# Tuning a nanobody against 4a-hydroxytetrahydrobiopterin dehydratase

The starting design was a nanobody (VHH) that sat against a mostly helical surface of its target, 4a-hydroxytetrahydrobiopterin dehydratase. All structures and changes in binding were computed, and none was measured.

Target sequence: MQWNELNNTITKTFEFNSYLDGIDFVNEVANLAEQENHHPDIEIVYCKVTISLTTHDVGGLTDKDYKLAKLIDDLNI

Starting nanobody: DVQLQESGGGLVQAGGSLRLSCAASGSISSLLIMGWWRQAPGKEREFVARIVVGAFTRLADSVKGRFTISIDSAENTLALQMNRLKPEDTAVYYCFAADFDSYWGQGTQVTVSS

Predicted starting complex, target first:
Amino acid sequence: MQWNELNNTITKTFEFNSYLDGIDFVNEVANLAEQENHHPDIEIVYCKVTISLTTHDVGGLTDKDYKLAKLIDDLNI
Amino acid sequence: DVQLQESGGGLVQAGGSLRLSCAASGSISSLLIMGWWRQAPGKEREFVARIVVGAFTRLADSVKGRFTISIDSAENTLALQMNRLKPEDTAVYYCFAADFDSYWGQGTQVTVSS
């Protein structure tokens, strides 16, 4: 699956076999975000986790968004 | 540029144990994601265990309670301790790591006979 770009934001939805697997994934994403000092919007709906990335200071997408997106994809390879 | 090399695979009877090691050519402490994936014949590669910087370690449900993942910073290695092995654990086990680039080892075969 690819990240969908809309309105200067990239978004991707990840599905999990259980609610807690999704929560564990969110914990990993949050820690990567803290390490990179770049924080996505995260939405959890049942076993689906949607990650949205943008750079608010610029009002658009930057290398920070794409780098974090790549790290997040590496969790679900 | 990091190179990963696995060792410790082999043939073991069901119920036995193996310890896999993954040596890194660069400092392991600079990596953000480290883990083990495996691929059985005719199946897709699947997650086994992983450490993300700052996060709790994760294990796949199928190996919880049997496998343990750890980092030895002094030896610059990632380890996977596999206990109570089952025939369904038979696979090639790949060491994986990432900073902003992804790194894969060549894999090490684990075969569990019944």

Numbering ran sequentially along each chain, not by an antibody scheme. The binder's CDR1 rested Leu32 and Ile33 on a patch of target leucines. In CDR2, Arg50 and Arg58 formed salt bridges with target Glu28. CDR3 lay along target Lys67, Lys70 and Asp74, while framework Trp37 and Trp104 met target Ile77.

Each step made one or more swaps in the parent, the best design up to that point, and was compared with it. Swapped residues always belonged to the binder, and their contact partners to the target.

## CDR3 and the CDR2 tip

Step 1 combined A98S, F100L and S102R in CDR3. Ala98 had grazed target Leu71 and Asp74, Phe100 had rested on Glu36, Lys67 and Leu71, and Ser102 had hydrogen-bonded to Lys70 and Asp74. The modelled interaction was essentially unchanged, and the parent stayed. Ser98 gained a hydrogen bond and Arg102 a salt bridge, both to target Asp74, perhaps only offsetting the contacts given up.

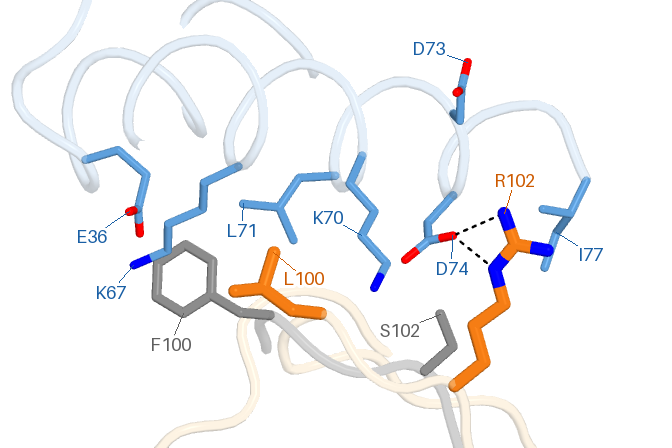
F100L and S102R near target Lys67, Lys70 and Asp74, with old side chains gray, new ones orange and target residues blue. The close-ups each come from a single predicted structure, whose polar contacts are dashed; some don't hold up in repeat predictions, and the text doesn't count them.

Step 2 made V53A in CDR2, where the valine had touched target Gln35. Predicted binding held level, and the swap was not kept. Ala53 reached both Asn31 and Gln35, suggesting that the extra bulk was dispensable.

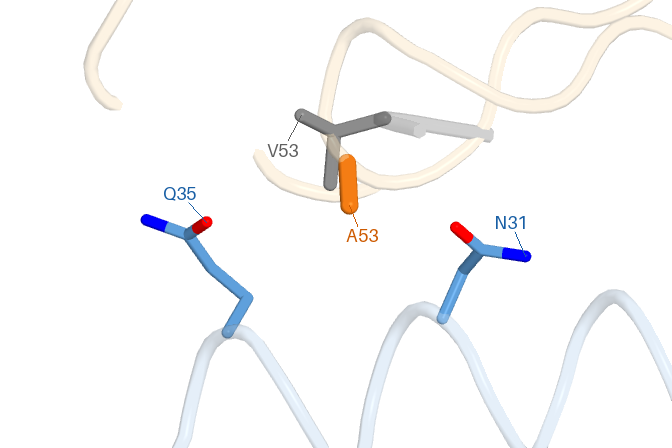
V53A beside target Asn31 and Gln35.

Step 3 joined V53A with F56Y and A98S. Val53 had contacted target Gln35, while Phe56 had only skimmed Asn27, and Ala98 Leu71 and Asp74. The modelled interaction got stronger, and all three swaps were carried forward. Tyr56 hydrogen-bonded to target Asp24 and lay across Asn27, Glu28 and Asn31, and Ser98 bonded to Asp74. Hydroxyls are good partners for carboxylates, which may explain the gain, though neither new hydroxyl was tested alone.

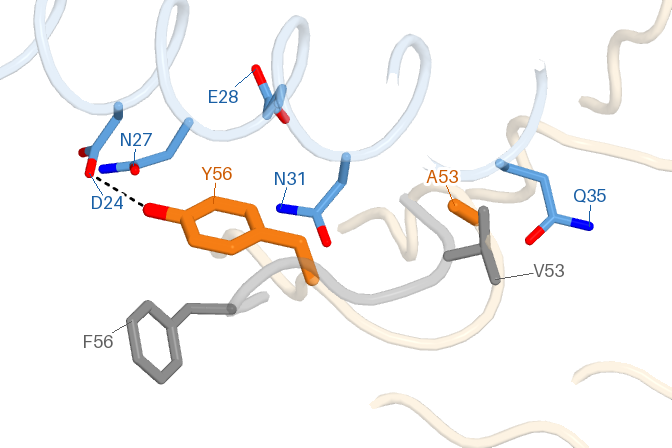
F56Y and V53A with target Asp24, Asn27, Glu28, Asn31 and Gln35.

## The target's leucine patch and its acidic borders

Step 4 introduced L32V, R50P and V52L. Binder Leu32 had touched target Gln35, Glu36 and Leu71, and Val52 target Glu28 and Leu32. Arg50 had paired with Glu28 and hydrogen-bonded to the Leu75 backbone. The set was computed to be highly unfavorable and was dropped. Pro50 made neither of the arginine's polar links, a likely cost even though Leu52 now reached Leu75.

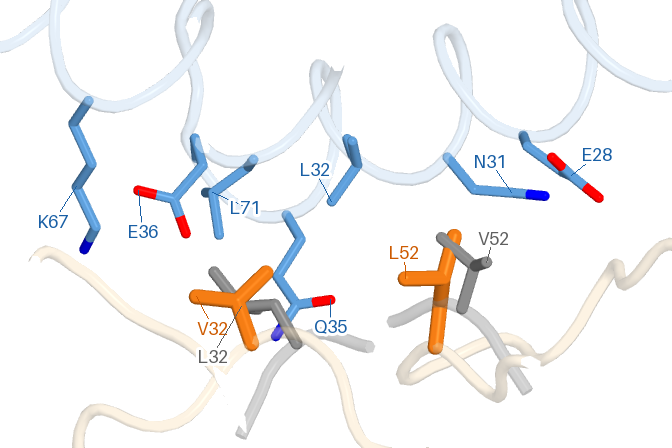
L32V and V52L among target Glu28, Leu32, Gln35 and Leu71.

Step 5 tried I33V, R50Y, F96L and S98A. Ile33 had covered target Leu32, Leu71, Asp74 and Leu75, Arg50 had held Glu28 and Leu75, Phe96 had lain on Asp74 and Ile77, and Ser98 had bonded to Asp74. Predicted binding fell sharply, so the parent remained. The variant could not be placed reliably, leaving no contacts to interpret.

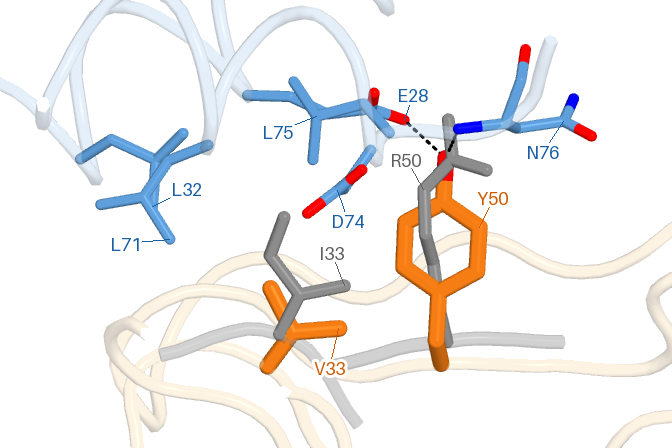
R50Y and I33V with target Glu28, Leu32, Leu71 and Leu75.

Step 6 comprised Y56H, F96Q and S98T. Tyr56 had bonded to target Asp24, Phe96 had covered Asp74 and Ile77, and Ser98 had bonded to Asp74. The modelled interaction became much weaker, and the set was discarded. His56 kept the Asp24 bond, but Gln96 found no stable partner and Thr98 made no bond to Asp74. A looser hold around that aspartate probably contributed.

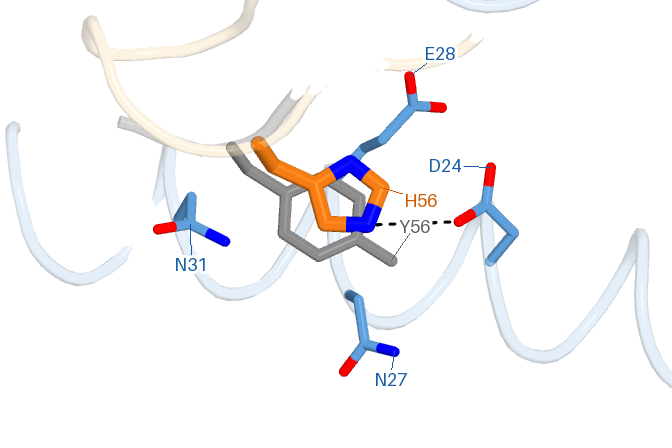
Y56H against target Asp24, Asn27, Glu28 and Asn31.

Step 7 made the single swap L32A, shortening a CDR1 side chain that had touched target Gln35, Glu36 and Leu71. It was computed to be neutral and was not adopted. Ala32 still met Leu71, so the leucine's longer reach apparently added little.

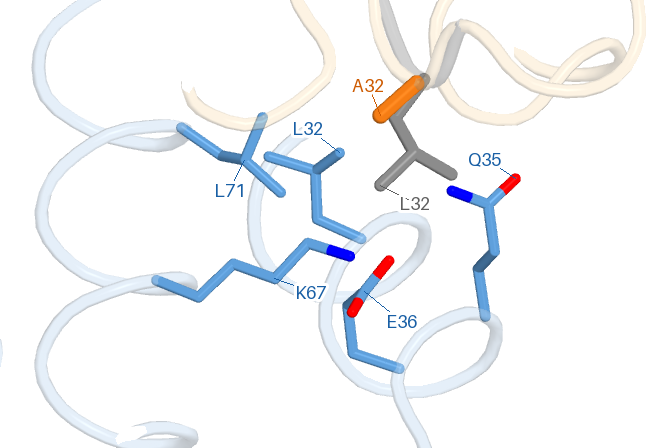
L32A near target Gln35, Glu36 and Leu71.

Step 8 brought together L32F, R50Y, Y56M and D101K. Binder Leu32 had contacted target Gln35, Glu36 and Leu71, Arg50 had paired with Glu28, Tyr56 had bonded to Asp24, and Asp101 had brushed Lys70. Predicted binding was far weaker, and the parent stood. Tyr50 offered Glu28 a hydrogen bond in place of a salt bridge, and Met56 made no bond to Asp24. Poorer pairing with these acids was a plausible cause.

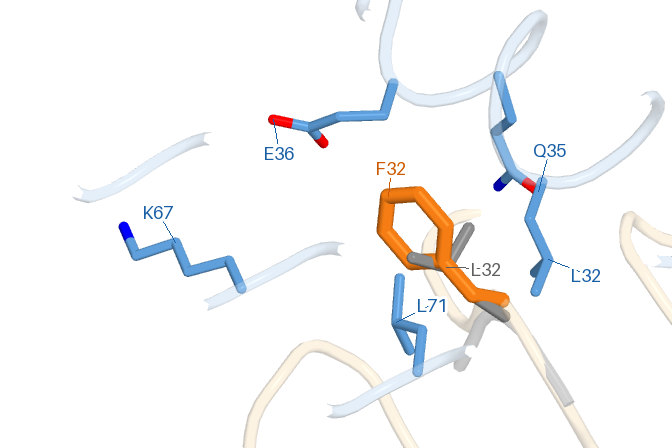
L32F beside target Leu32, Gln35, Glu36 and Leu71.

Step 9 applied R50S, Y56F, F96V and F100Y. Arg50 had engaged target Glu28 and Leu75, Tyr56 Asp24 and its helical neighbors, Phe96 Asp74 and Ile77, and Phe100 Lys67. The combination was computed to be strongly unfavorable and was set aside. Ser50 scarcely reached Glu28, Phe56 lacked the hydroxyl for Asp24, and Val96 had no lasting contact. Any of these losses could have outweighed the new bonds to target Lys70.

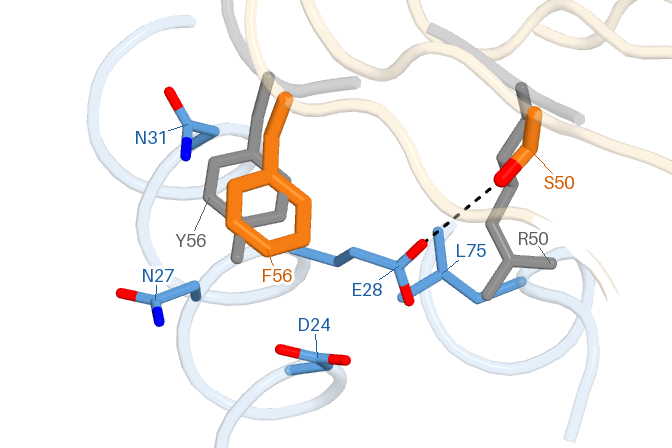
Y56F and R50S with target Asp24, Asn27, Glu28 and Leu75.

## The CDR3 backbone and the neighboring loops

Step 10 made D99G in CDR3, where the aspartate had only grazed target Leu71. The modelled interaction strengthened, and this design became the parent. Target Lys70 now hydrogen-bonded to binder Ser98 and to the backbones of Gly99 and Asp101, while Phe100 left target Lys67. The loop seemed to have settled closer around Lys70, whose amino group suits oxygen acceptors.

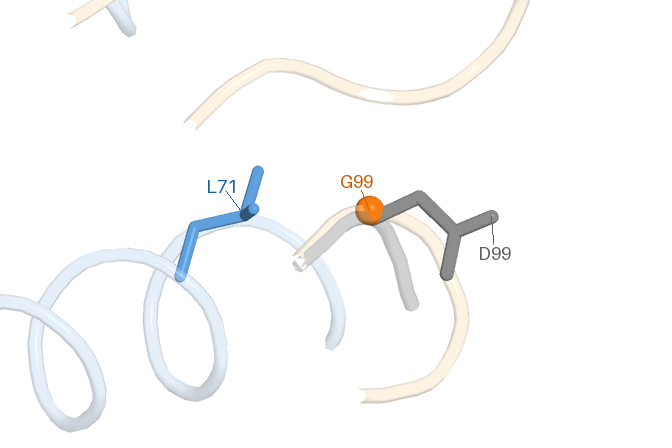
D99G next to target Leu71.

Step 11 combined L32G, I33T and S102A. Binder Leu32 and Ile33 had both rested on the target's leucine patch, and Ser102 had bonded to Lys70 and Asp74. Predicted binding dropped steeply, and nothing was kept. No dependable pose emerged, so the loss of nonpolar surface and of the serine hydroxyl remained only possible causes.

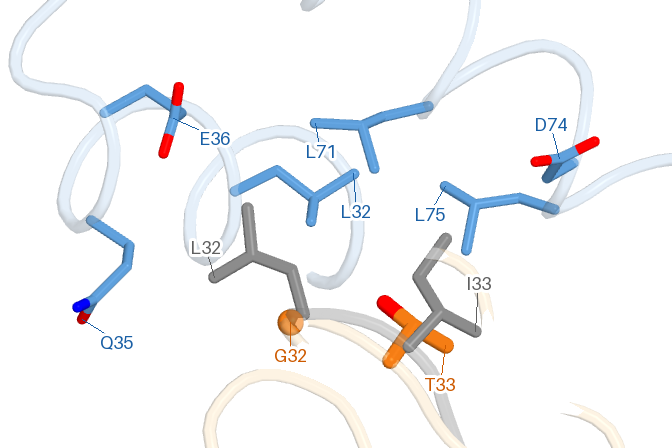
I33T and L32G overlaid on the parent's pose, with target Leu32, Leu71 and Leu75.

Step 12 introduced L32N, R50Y, V52R and G99Y. Binder Leu32 and Val52 had both touched target Leu32, Arg50 had paired with Glu28, and the Gly99 backbone had bonded to Lys70. These swaps were computed to be very unfavorable, leaving the parent in place. The binding geometry was uncertain, although an arginine in the valine's space might have crowded the interface.

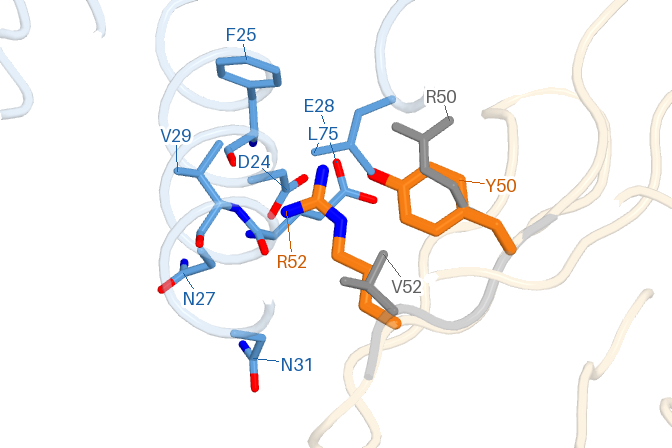
V52R and R50Y overlaid on the parent's pose, with target Asp24, Phe25, Glu28 and Leu75.

Step 13 tried L32N, R58I, G99D and D101Q. Binder Leu32 had contacted target Leu32, Gln35, Glu36 and Leu71, Arg58 had paired with Glu28, and Gly99 and Asp101 had made backbone bonds to Lys70. The modelled interaction hardly moved, and the parent was retained. Asn32 hydrogen-bonded to target Gln35, Glu36 and Lys67, possibly compensating for the salt bridge that Ile58 could not make. Both backbone bonds survived, so that arrangement did not require glycine.

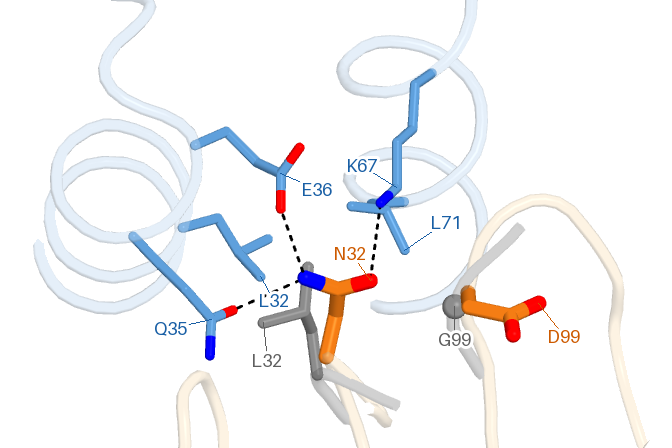
L32N and G99D near target Gln35, Glu36, Lys67 and Leu71.

Step 14 made D101L alone, at a residue whose backbone had bonded to target Lys70. Predicted binding stayed about the same, and the swap was not taken up. Leu101 made the same bond, suggesting that the side chain mattered little here.

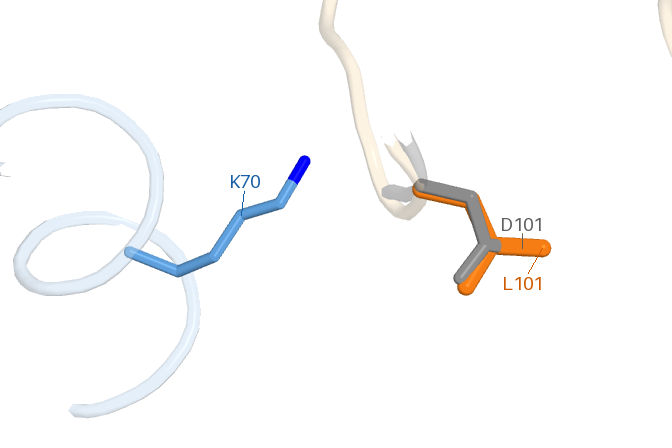
D101L beside target Lys70.

Step 15 comprised Y56L, S98R and D101Y. Tyr56 had hydrogen-bonded to target Asp24 and Asn27, Ser98 to Lys70 and Asp74, and the Asp101 backbone to Lys70. The modelled interaction got far weaker, and the set was rejected. With no trustworthy placement, the removal of the hydroxyls at binder positions 56 and 98 was a tentative explanation.

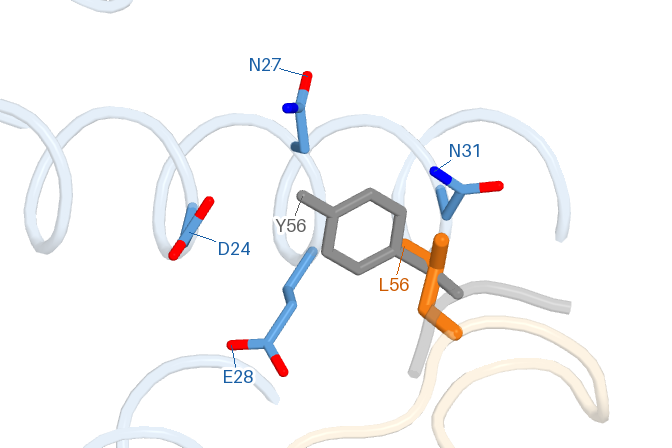
Y56L with target Asp24, Asn27, Glu28 and Asn31.

## Around target Glu28 and Lys67

Step 16 applied R50V, Y56N and G99Y. Arg50 had held target Glu28 and Leu75, Tyr56 had bonded to Asp24 and Asn27, and Gly99 to Lys70. A large loss of binding was predicted, and the parent stayed. Tyr99 added hydrogen bonds to target Glu36 and Lys67, but Val50 had no steady partner and Asn56 bonded to Asn31 instead. The CDR2 losses probably dominated.

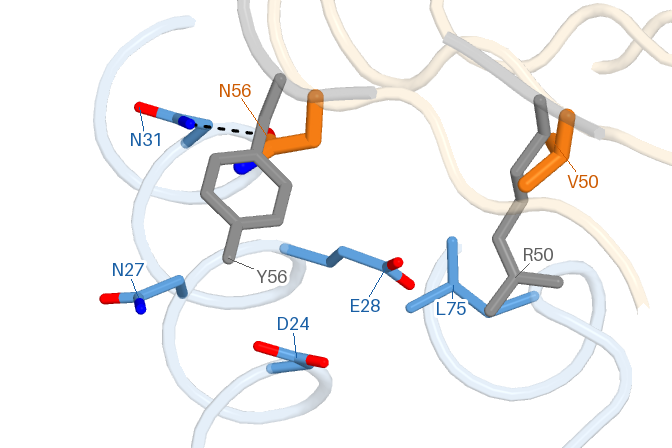
Y56N and R50V among target Asp24, Glu28, Asn31 and Leu75.

Step 17 brought together I28V, L32A, F100D and D101L. In CDR1, Ile28 had made no stable contact, and Leu32 had touched target Leu32, Gln35, Glu36 and Leu71. Phe100 had only skimmed Lys67 and Lys70, and the Asp101 backbone had bonded to Lys70. The set was computed to be favorable, and all four swaps entered the parent. Asp100 formed a salt bridge with target Lys67, Ala32 kept Leu71, Leu101 kept the backbone bond, and Val28 stayed uninvolved. Since L32A and D101L had each been neutral earlier, the new charge pair was the likeliest contributor, though it was never isolated.

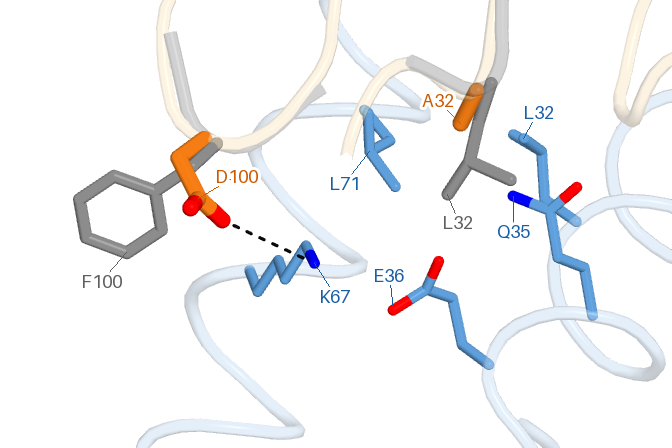
L32A and F100D near target Glu36, Lys67 and Leu71.

Step 18 introduced V52N, G99L and L101I. Val52 had nestled against target Glu28 and Leu32, and the backbones of Gly99 and Leu101 had bonded to Lys70. The modelled interaction weakened greatly, and the swaps were dropped. Asn52 bonded to the Glu28 backbone but gave up the valine's packing, Leu99 lost the Lys70 bond, and Tyr56 lost its bond to Asp24. Disturbance of both loops may have been responsible.

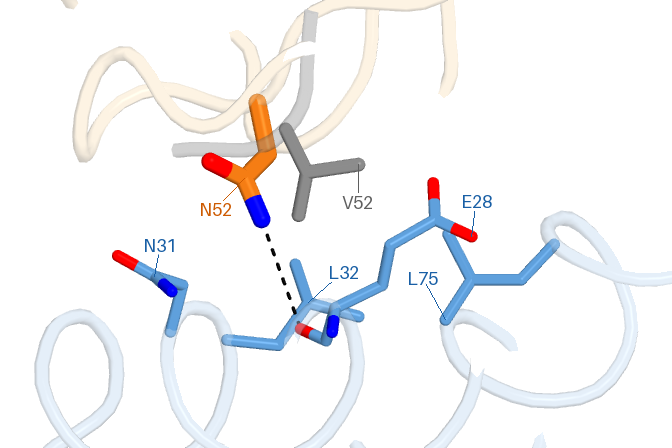
V52N with target Glu28, Asn31, Leu32 and Leu75.

Step 19 combined V52Y, A53S and S98Q. Val52 had contacted target Glu28 and Leu32, Ala53 had touched Asn31 and Gln35, and Ser98 had bonded to Lys70 and Asp74. Predicted binding was much weaker, and the parent was kept. No reliable complex was obtained, though the larger side chains at binder positions 52 and 98 may have lacked room.

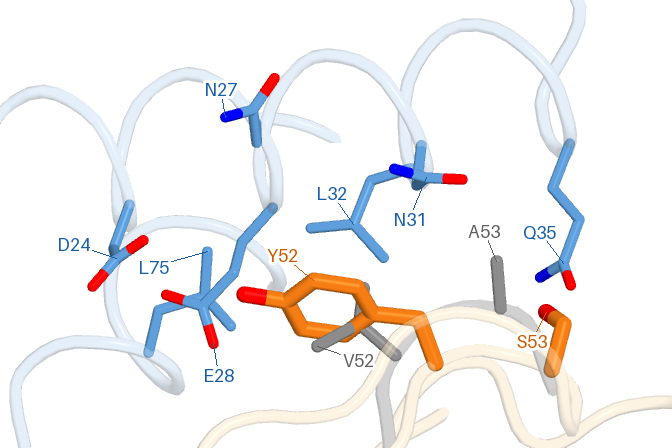
V52Y and A53S overlaid on the parent's pose, with target Glu28, Asn31, Leu32 and Gln35.

## The whole interface

The best design came from step 17 and was predicted to bind far more strongly than the start, with a confidently modelled interface. It carried I28V, L32A, V53A, F56Y, A98S, D99G, F100D and D101L.

Final nanobody: DVQLQESGGGLVQAGGSLRLSCAASGSVSSLAIMGWWRQAPGKEREFVARIVAGAYTRLADSVKGRFTISIDSAENTLALQMNRLKPEDTAVYYCFASGDLSYWGQGTQVTVSS

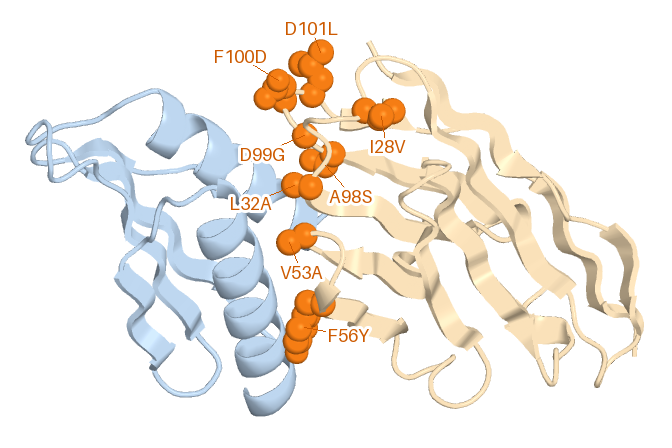
The final complex, with the target pale blue, the binder pale orange and side chains that differ from the start as orange spheres.

The predictions favored a nonpolar center bordered by matched polar groups. Binder Ile33 and Val52 supplied compact aliphatic side chains for the target's leucines, and aromatic Phe96, Trp37 and Trp104 gathered around target Ile77. On the acidic side, the preferred binder residues were Arg50 for target Glu28 and Tyr56 for target Asp24. In CDR3, the models favored small hydroxyls at 98 and 102 for target Lys70 and Asp74, a backbone able to bond to Lys70, helped by glycine at 99, and probably an acid at 100 facing target Lys67.

Binder positions 32, 53 and 101 were tolerant, with alanine sufficient at the first two. By contrast, every variant that replaced Ile33, Arg50, Val52 or Phe96, or the acquired Tyr56 or Ser98, was predicted to bind far more weakly. Those swaps always came in groups, so their individual costs stayed unknown. The predictions nonetheless argued against removing the charge at 50, trimming the packing at 33 and 96, dropping the hydroxyl at 56, or enlarging the side chains at 52 and 98.